The binder covers a surface of a DUF6948 domain-containing protein that is made largely of strands and loops, where arginines and glutamates lie among tryptophans, serines and a phenylalanine. It is a helical minibinder of 90 residues and meets this surface with its third and fifth helices.

Target sequence: MSKITIDGVVYVPENEKPKNENGEIYSVVRTRSAGVFAGYVKERNGQEVILTEATRLWSWSGAFTLSQISIDGVQDPDNCKFALTVEEILLLEAIEIIPCTEKARKSITDVKKHEYKS

Starting binder sequence: DRMAEIRARFKRGEISLAEAIEQMLELLLTSPLSPEEFDYYANQIRQVVVKNGGEGRRAYLRAARRFLREVRDEYKRGTLRLDIRQLEAQ

In silico complex, binder last:
């Protein structure tokens, strides 16, 4: 994470919080009972969150916590199980929204998506 | 660290895969964990399941279905149901 402090004011490079063309911030979202998602936050209304280009992060490898995923992404993408990307999903009970760095966004979106198979 | 001990015993051959998954899941479900801690350890168990293919899948499903009868916490029940649905979708 790159931060610059000048006279007590913290400056963060613009590209640490990636946005799409609509200005939506890519985030990891923990829900109360539907698991964990990543996607662009289109809208928030209380606990309800609309994500675009969203995927469920069922299982991940090469990261420990969701905070780590949001900062560094996943370091072992071939062993992650992320669901097919959906254009839009309404999450009914989001409990945490964690903005991602561009590094994390690229890592998550580059993971091969598929339904579980074996 | 207690989770790691179970995994180490499995790697040393002291317990079976099924025993390891059941013990890890029981520890997860009975420990006083924050949501972040819970998700971290739940993912550790999923990784063991993924690494061990069909045997891991069957062991987890058996244990999770049994624990679902006893667990009352909504977050934990949600996790178990999600995992069961994920693993049943072959």
């Amino acid at each position: 994470m790159s931060k610059i402090t000048i006279d007590g004011v913290v400056y963060v490079p613009e590209n640490e919080k990636p946005k799409n063309e609509n200005g939506e911030i890519y985030s990891v979202v923990r829900t109360r009972s539907a698991g964990v998602f990543a996607g662009y936050v289109k809208e928030r209304n209380g606990q309800e969150v609309i994500l675009t280009e969203a995927t469920r992060l069922w299982s991940w490898s090469g990261a420990f916590t969701l905070s780590q995923i949001s900062i560094d992404g996943v370091q072992d993408p071939d062993n992650c199980k992320f669901a097919l990307t959906v254009e839009e999903i309404l999450l009914l009970e989001a409990i945490e929204i964690i903005p991602c760095t561009e590094k994390a966004r690229k890592s998550i979106t580059d993971v091969k998506k598929h339904e579980y198979k074996s | 660290d207690r989770m790691a001990e179970i995994r180490a015993r499995f790697k040393r051959g002291e317990i079976s895969l099924a025993e390891a998954i059941e013990q890890m899941l029981e520890l997860l479900l009975t420990s006083p964990l924050s949501p972040e801690e819970f998700d971290y350890y739940a993912n550790q168990i999923r990784q063991v399941v993924v690494k061990n293919g069909g045997e891991g899948r069957r062991a987890y499903l058996r244990a999770a279905r049994r624990f679902l009868r006893e667990v009352r916490d909504e977050y934990k029940r949600g996790t178990l149901r999600l995992d069961i649905r994920q693993l049943e979708a072959q």

All structures and outcomes here are computed, and none has been confirmed by experiment. Each mutant is made from the best design so far, the incumbent, and is compared with it.

Against the incumbent, the P35Y/E36D/E74R mutant loses heavily on predicted affinity. In the starting binder, P35 grazes target R30, E36 rests on target T65, and E74 has no stable partner. The mutant cannot be placed reliably on the target, so the loss cannot be traced to one mutation or contact.

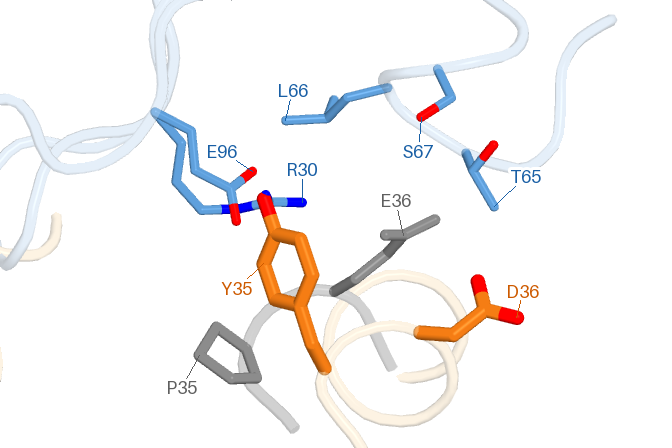
P35Y and E36D overlaid on the earlier pose near target R30, T65 and E96, with old side chains gray, new ones orange and target residues blue. In every panel, a dashed line is a polar contact in that particular model; the description keeps to bonds found in a majority of the models.

For E74R alone, the predicted verdict is a severely impaired binder. The mutation reverses a charge on helix 5 and leaves no dependable binding mode. Because binder E74 has no lasting target contact to lose, the contacts do not explain the result.

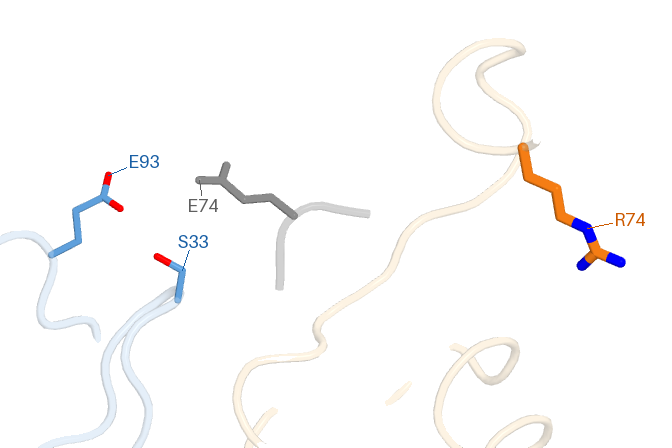
E74R overlaid on the earlier pose, with target S33 and E93.

With D83S included, the binder is expected to fall far short of the incumbent. Binder D83, on helix 5, hydrogen-bonds to target W58, whereas the mutant has no well-defined placement. Serine is shorter and uncharged, and probably cannot sustain that bond.

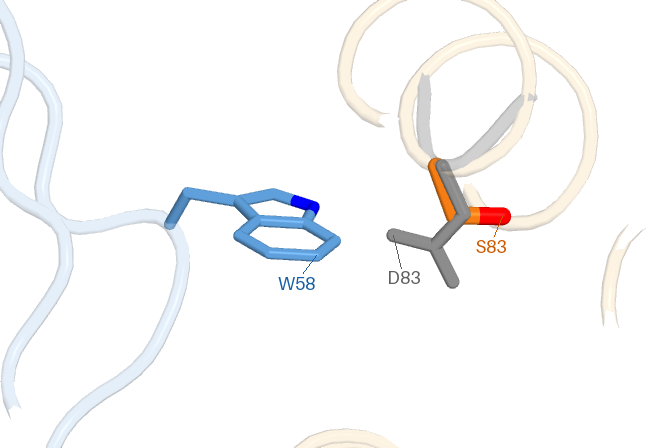
D83S overlaid on the earlier pose, with target W58.

After P35Y/R69P/E74R, the binder shows a large predicted gain in affinity, and all three mutations are carried forward. Where proline only brushes target R30, binder Y35 lies against target R30 and I95 and hydrogen-bonds to R32, as suits a broad ring with a polar tip. Binder R74 forms a salt bridge with target E93 and leans on target R32 despite their like charges. Binder position 69, on helix 4, makes no steady contact before or after. No mutation can take sole credit, and since both earlier mutants containing E74R fare badly, its value appears to depend on the accompanying changes.

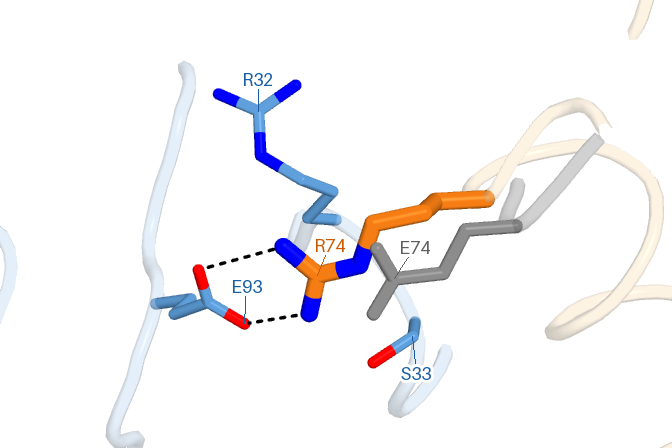
E74R, with target R32, S33 and E93.

E36A is predicted to be strongly affinity-reducing. Binder E36, on helix 3, forms a salt bridge with target R30, touches T65 and hydrogen-bonds to S67, while alanine keeps only a marginal contact with R30. Removing the carboxylate is the likely cause, and new contacts from binder Q47 and V50 do not compensate.

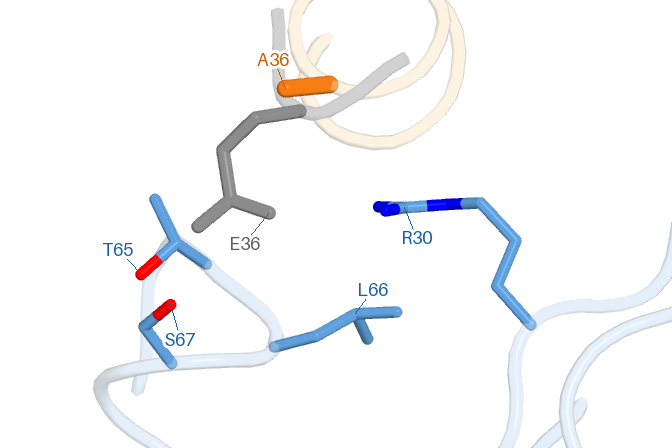
E36A, with target R30, T65, L66 and S67.

With N43Q installed, the design is predicted to be a superior binder and becomes the incumbent. Binder N43, on helix 3, hydrogen-bonds to target S59 and the W60 backbone. Glutamine keeps both bonds and also reaches the backbone of target W58. Its extra length may account for the gain, although binder R46 loses its own bond to that backbone and binder E36 lets go of target S67.

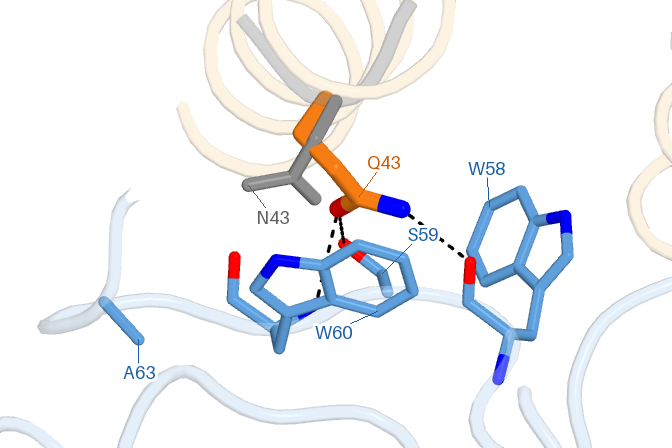
N43Q, with target W58, S59, W60 and A63.

Against the new incumbent, Q47L/Y75Q loses by a wide margin on predicted affinity. Binder Q47 hydrogen-bonds to target S59 and the N79 backbone, which a leucine side chain cannot do. Binder Y75 bonds to target R30 and covers R30, R32 and I95 with a ring that glutamine lacks. Either loss could explain why no reliable complex emerges.

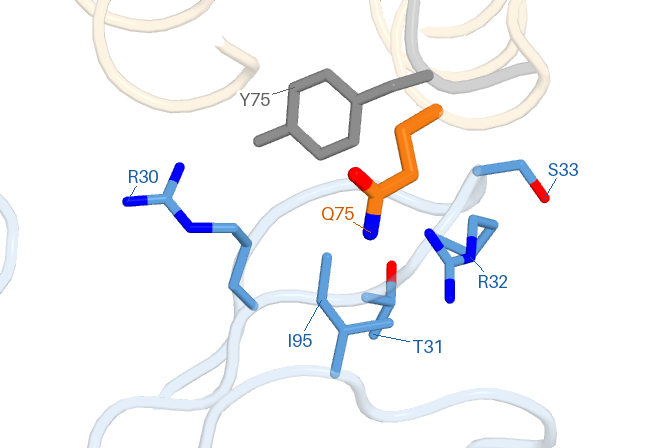
Y75Q overlaid on the earlier pose, with target R30, R32 and I95.

The computed verdict on Y35D/V50G/R74P is a greatly impaired binder. It gives up the ring lying on target R30 and I95, the arginine paired with target E93, and a valine that skims target W58 and K81. Glycine and proline may also destabilize helices 3 and 5. The mutant's placement is uncertain, and these effects cannot be separated.

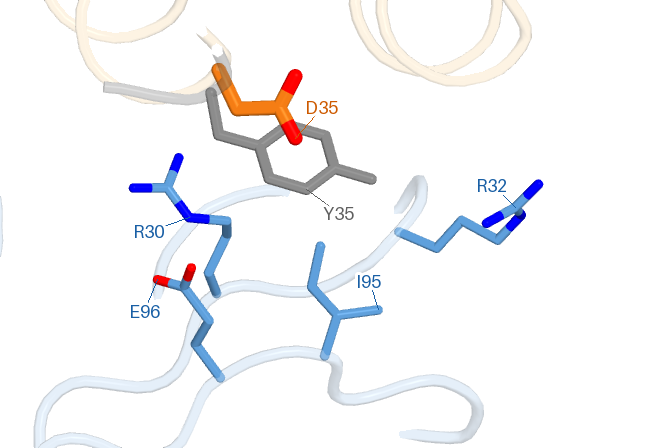
Y35D, with target R30, R32, I95 and E96.

As long as it carries Y35K/Q43K/R57K, the binder is expected to underperform the incumbent badly. One lysine replaces the tyrosine beside target R30 and R32, where repulsion is plausible. Another replaces the amide bonded to target W58, S59 and W60 with a group that can only donate hydrogen bonds. Binder R57 has no regular target partner. No trustworthy pose is available to show which change matters most.

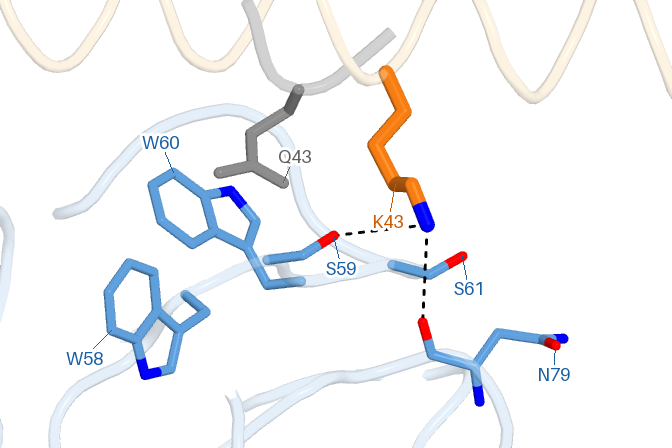
Q43K, with target W58, S59, W60, S61 and N79.

After R46K/L87I, the binder shows a large loss in predicted affinity. Binder R46 and L87 press on target W58 from helices 3 and 5, respectively. Both mutations are conservative, yet the mutant finds no convincing position, which suggests that side-chain shape matters around this tryptophan.

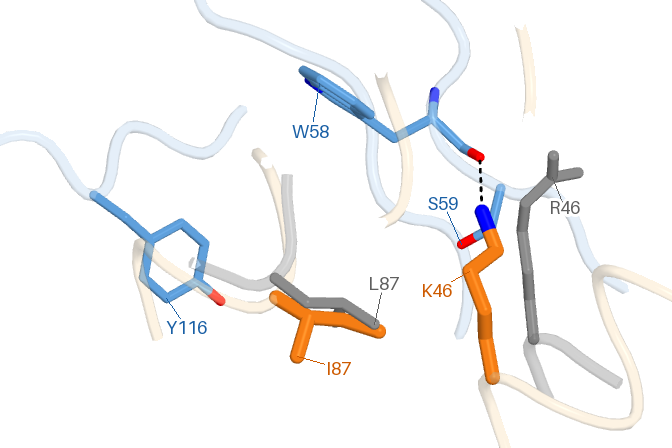
R46K and L87I, with target W58, S59 and Y116.

E36H/D83I is modelled as sharply affinity-reducing. It removes two binder carboxylates, that of E36, paired with target R30, and that of D83, hydrogen-bonded to target W58. The new contacts cannot be assigned, but the result agrees with the separate losses from E36A and D83S.

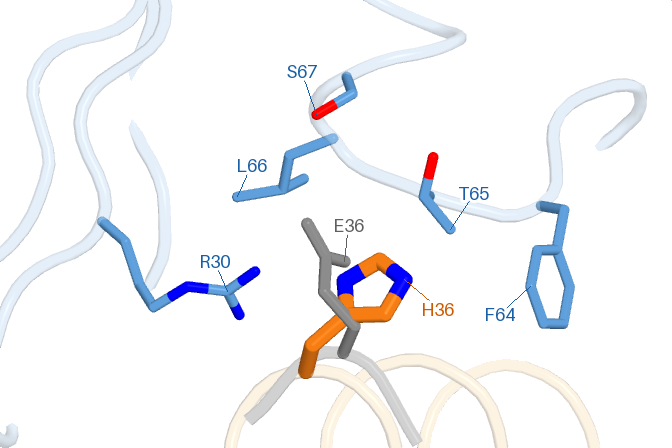
E36H overlaid on the earlier pose, with target R30, T65 and L66.

With only Y35D installed, the design is predicted to be a far inferior binder, and its docking becomes uncertain. Aspartate might seem a good partner for target R30 and R32, but it cannot reproduce the tyrosine's packing on target R30 and I95, and target E96 may repel it. The site appears to value the ring above a complementary charge.

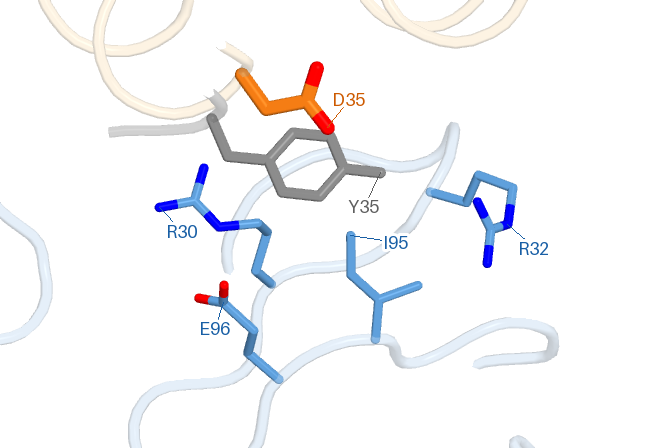
Y35D, with target R30, R32, I95 and E96.

Against the incumbent, A89K loses heavily on computed affinity. Binder A89, near the end of helix 5, makes only glancing contact with target Y116, and the lysine mutant has no reliable pose. A long, charged side chain may be poorly accommodated, but so slight a contact does not explain the size of the loss.

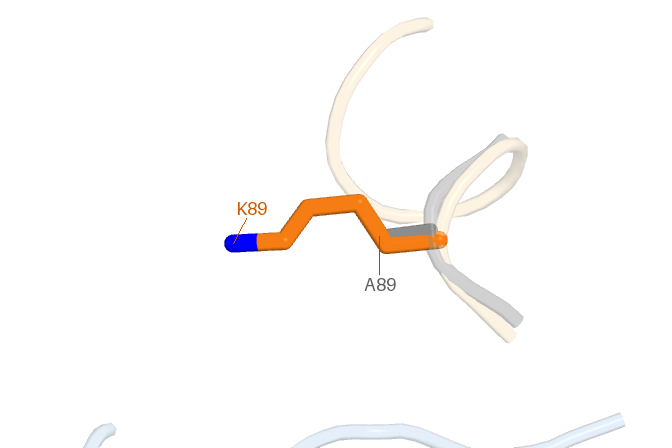
A89K overlaid on the earlier pose, with no target residue close enough to be drawn.

For L87I alone, the predicted verdict is an impaired binder. Leucine sits against target W58, whereas isoleucine, which branches closer to the backbone, hardly reaches it. Binder Q43 also loses its bond to the target W58 backbone, and binder Q47 its bond to target S59. The loss is milder than with R46K/L87I, suggesting that R46K adds a cost in that pair.

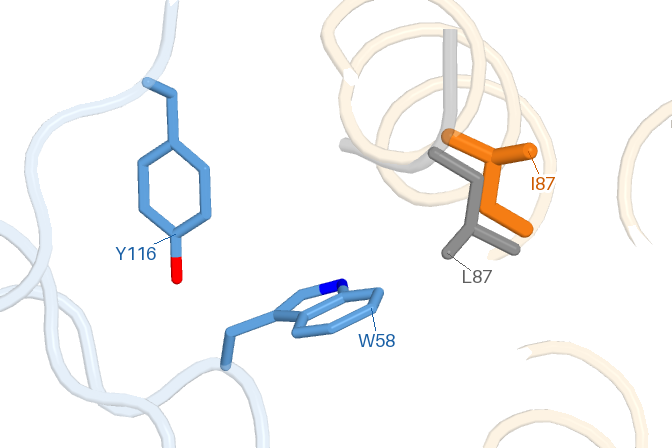
L87I, with target W58 and Y116.

With D39N included, the binder is expected to trail far behind the incumbent. Binder D39, on helix 3, forms a salt bridge with target R30 and contacts target W60. Asparagine has nearly the same size but is neutral, so the absence of a credible complex points to the negative charge as the important feature.

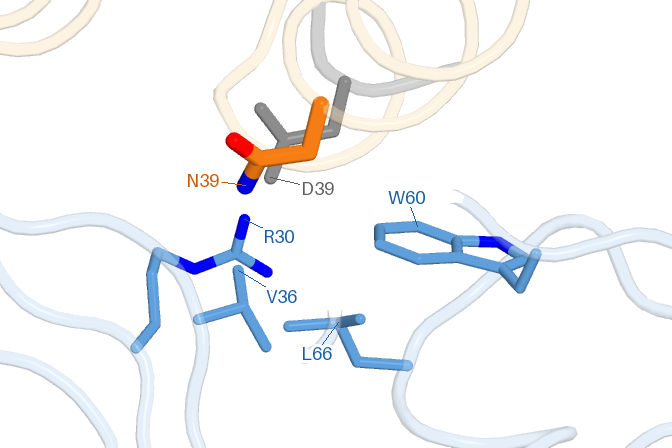
D39N, with target R30, V36, W60 and L66.

After E36D/Q43N, the binder shows a gain in predicted affinity and becomes the incumbent. Binder D36 keeps the salt bridge to target R30, the contact with T65 and the bond to the L66 backbone, but the shorter acid no longer lies close to target E96. Restoring binder N43 gives up a bond to the target W58 backbone, which binder R46 regains. The mutant differs from the earlier P35Y/R69P/E74R incumbent only by E36D, so the aspartate is the likely source of the gain, perhaps through reduced repulsion. Its presence in the unsuccessful first mutant cautions that the benefit may depend on background.

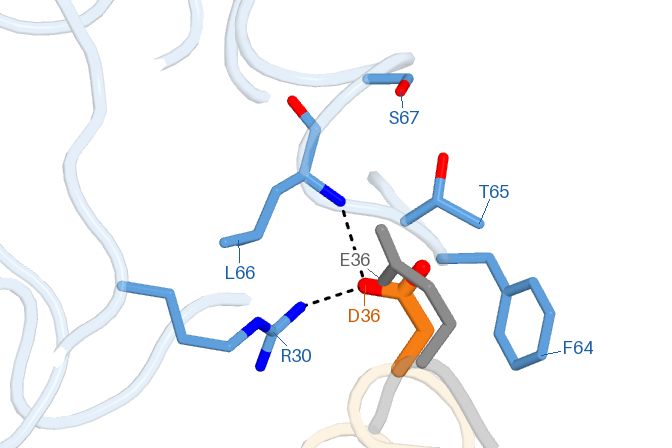
E36D, with target R30, F64, T65, L66 and S67.

Y75L is computed to be strongly affinity-reducing. Binder Y75, on helix 5, hydrogen-bonds to target R30 and rests on both R30 and R32, while leucine scarcely meets either. Binder D36 also loses its contacts with target R30, T65 and L66 and ends up near target E96. The tyrosine may therefore help to organize the wider network around target R30.

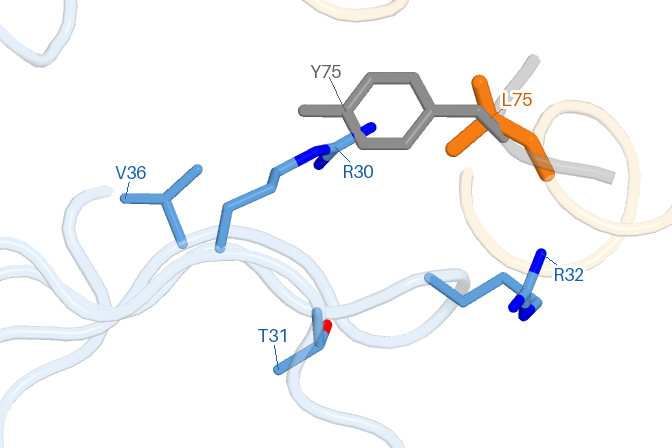
Y75L, with target R30, T31, R32 and V36.

With Y40H installed, the design is predicted to be a superior binder, and the mutation is kept. Both rings at this helix 3 position lie against target F64, and binder R46 gains a contact with target S59. The smaller ring may let the helix settle more closely, although the contacts offer only a partial explanation.

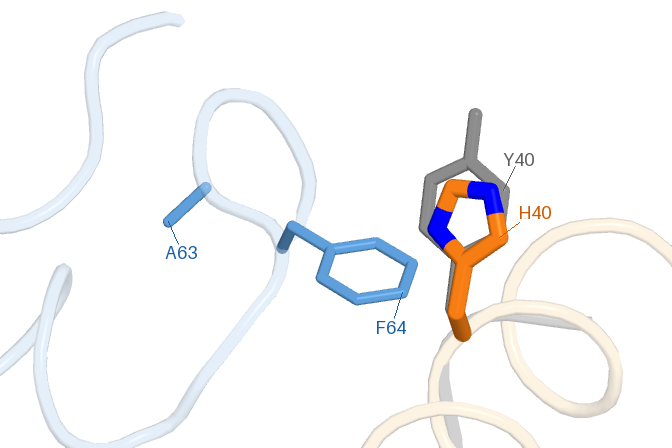
Y40H, with target A63 and F64.

Against this incumbent, D39Q/H40Y/R46T loses by a large margin on predicted affinity. The mutations neutralize the acid paired with target R30, return the less favored ring to target F64, and shorten the side chain that spans target W58 and S59. No dependable pose results. Each change is plausibly harmful, but their shares are unresolved.

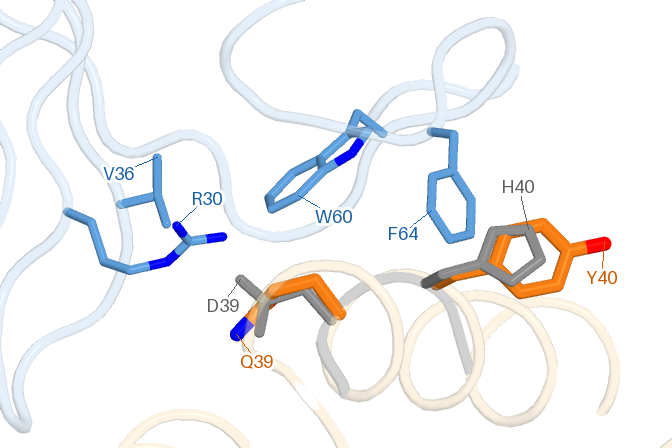
D39Q and H40Y overlaid on the earlier pose, with target R30, V36, W60 and F64.

The best design overall is the incumbent established by Y40H. It carries P35Y/E36D/Y40H/R69P/E74R, has a confidently modelled interface, and is predicted to bind far better than the starting design.

Final binder sequence: DRMAEIRARFKRGEISLAEAIEQMLELLLTSPLSYDEFDHYANQIRQVVVKNGGEGRRAYLRAARRFLPEVRDRYKRGTLRLDIRQLEAQ

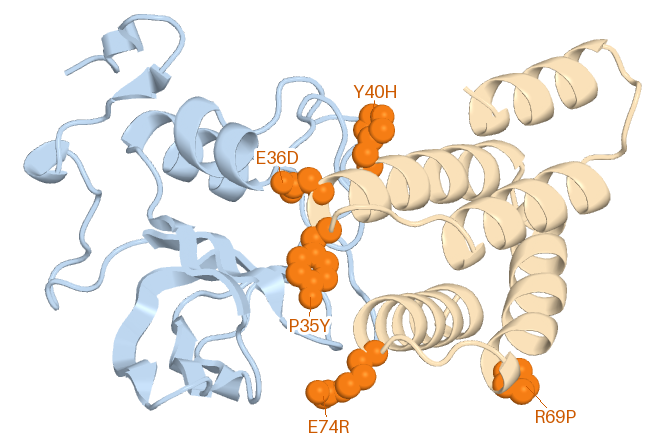
The whole final complex, with the target pale blue, the binder pale orange and the side chains that differ from the start as orange spheres.

The predictions favor a binder that engages two regions of this target. Around target R30 and R32, they favor acids and aromatic rings together: aspartates at binder positions 36 and 39 to pair with R30, and tyrosines at 35 and 75 to pack against the arginines and hydrogen-bond to them. Binder R74 adds a salt bridge to target E93, but appears in improved designs only alongside Y35 and P69.

Along the target loop from W58 to F64, the predictions favor an amide at binder position 43 for target S59 and W60, and histidine over tyrosine at 40 for target F64. Target W58 is best served, among the residues tried, by binder R46, D83 and L87, with the unmutated Q86 also in contact. The predictions argue against neutralizing the acids at binder positions 36, 39 or 83, replacing the tyrosines at 35 or 75 with the non-aromatic residues tried, moving the side-chain branch at 87, and placing lysine at 89.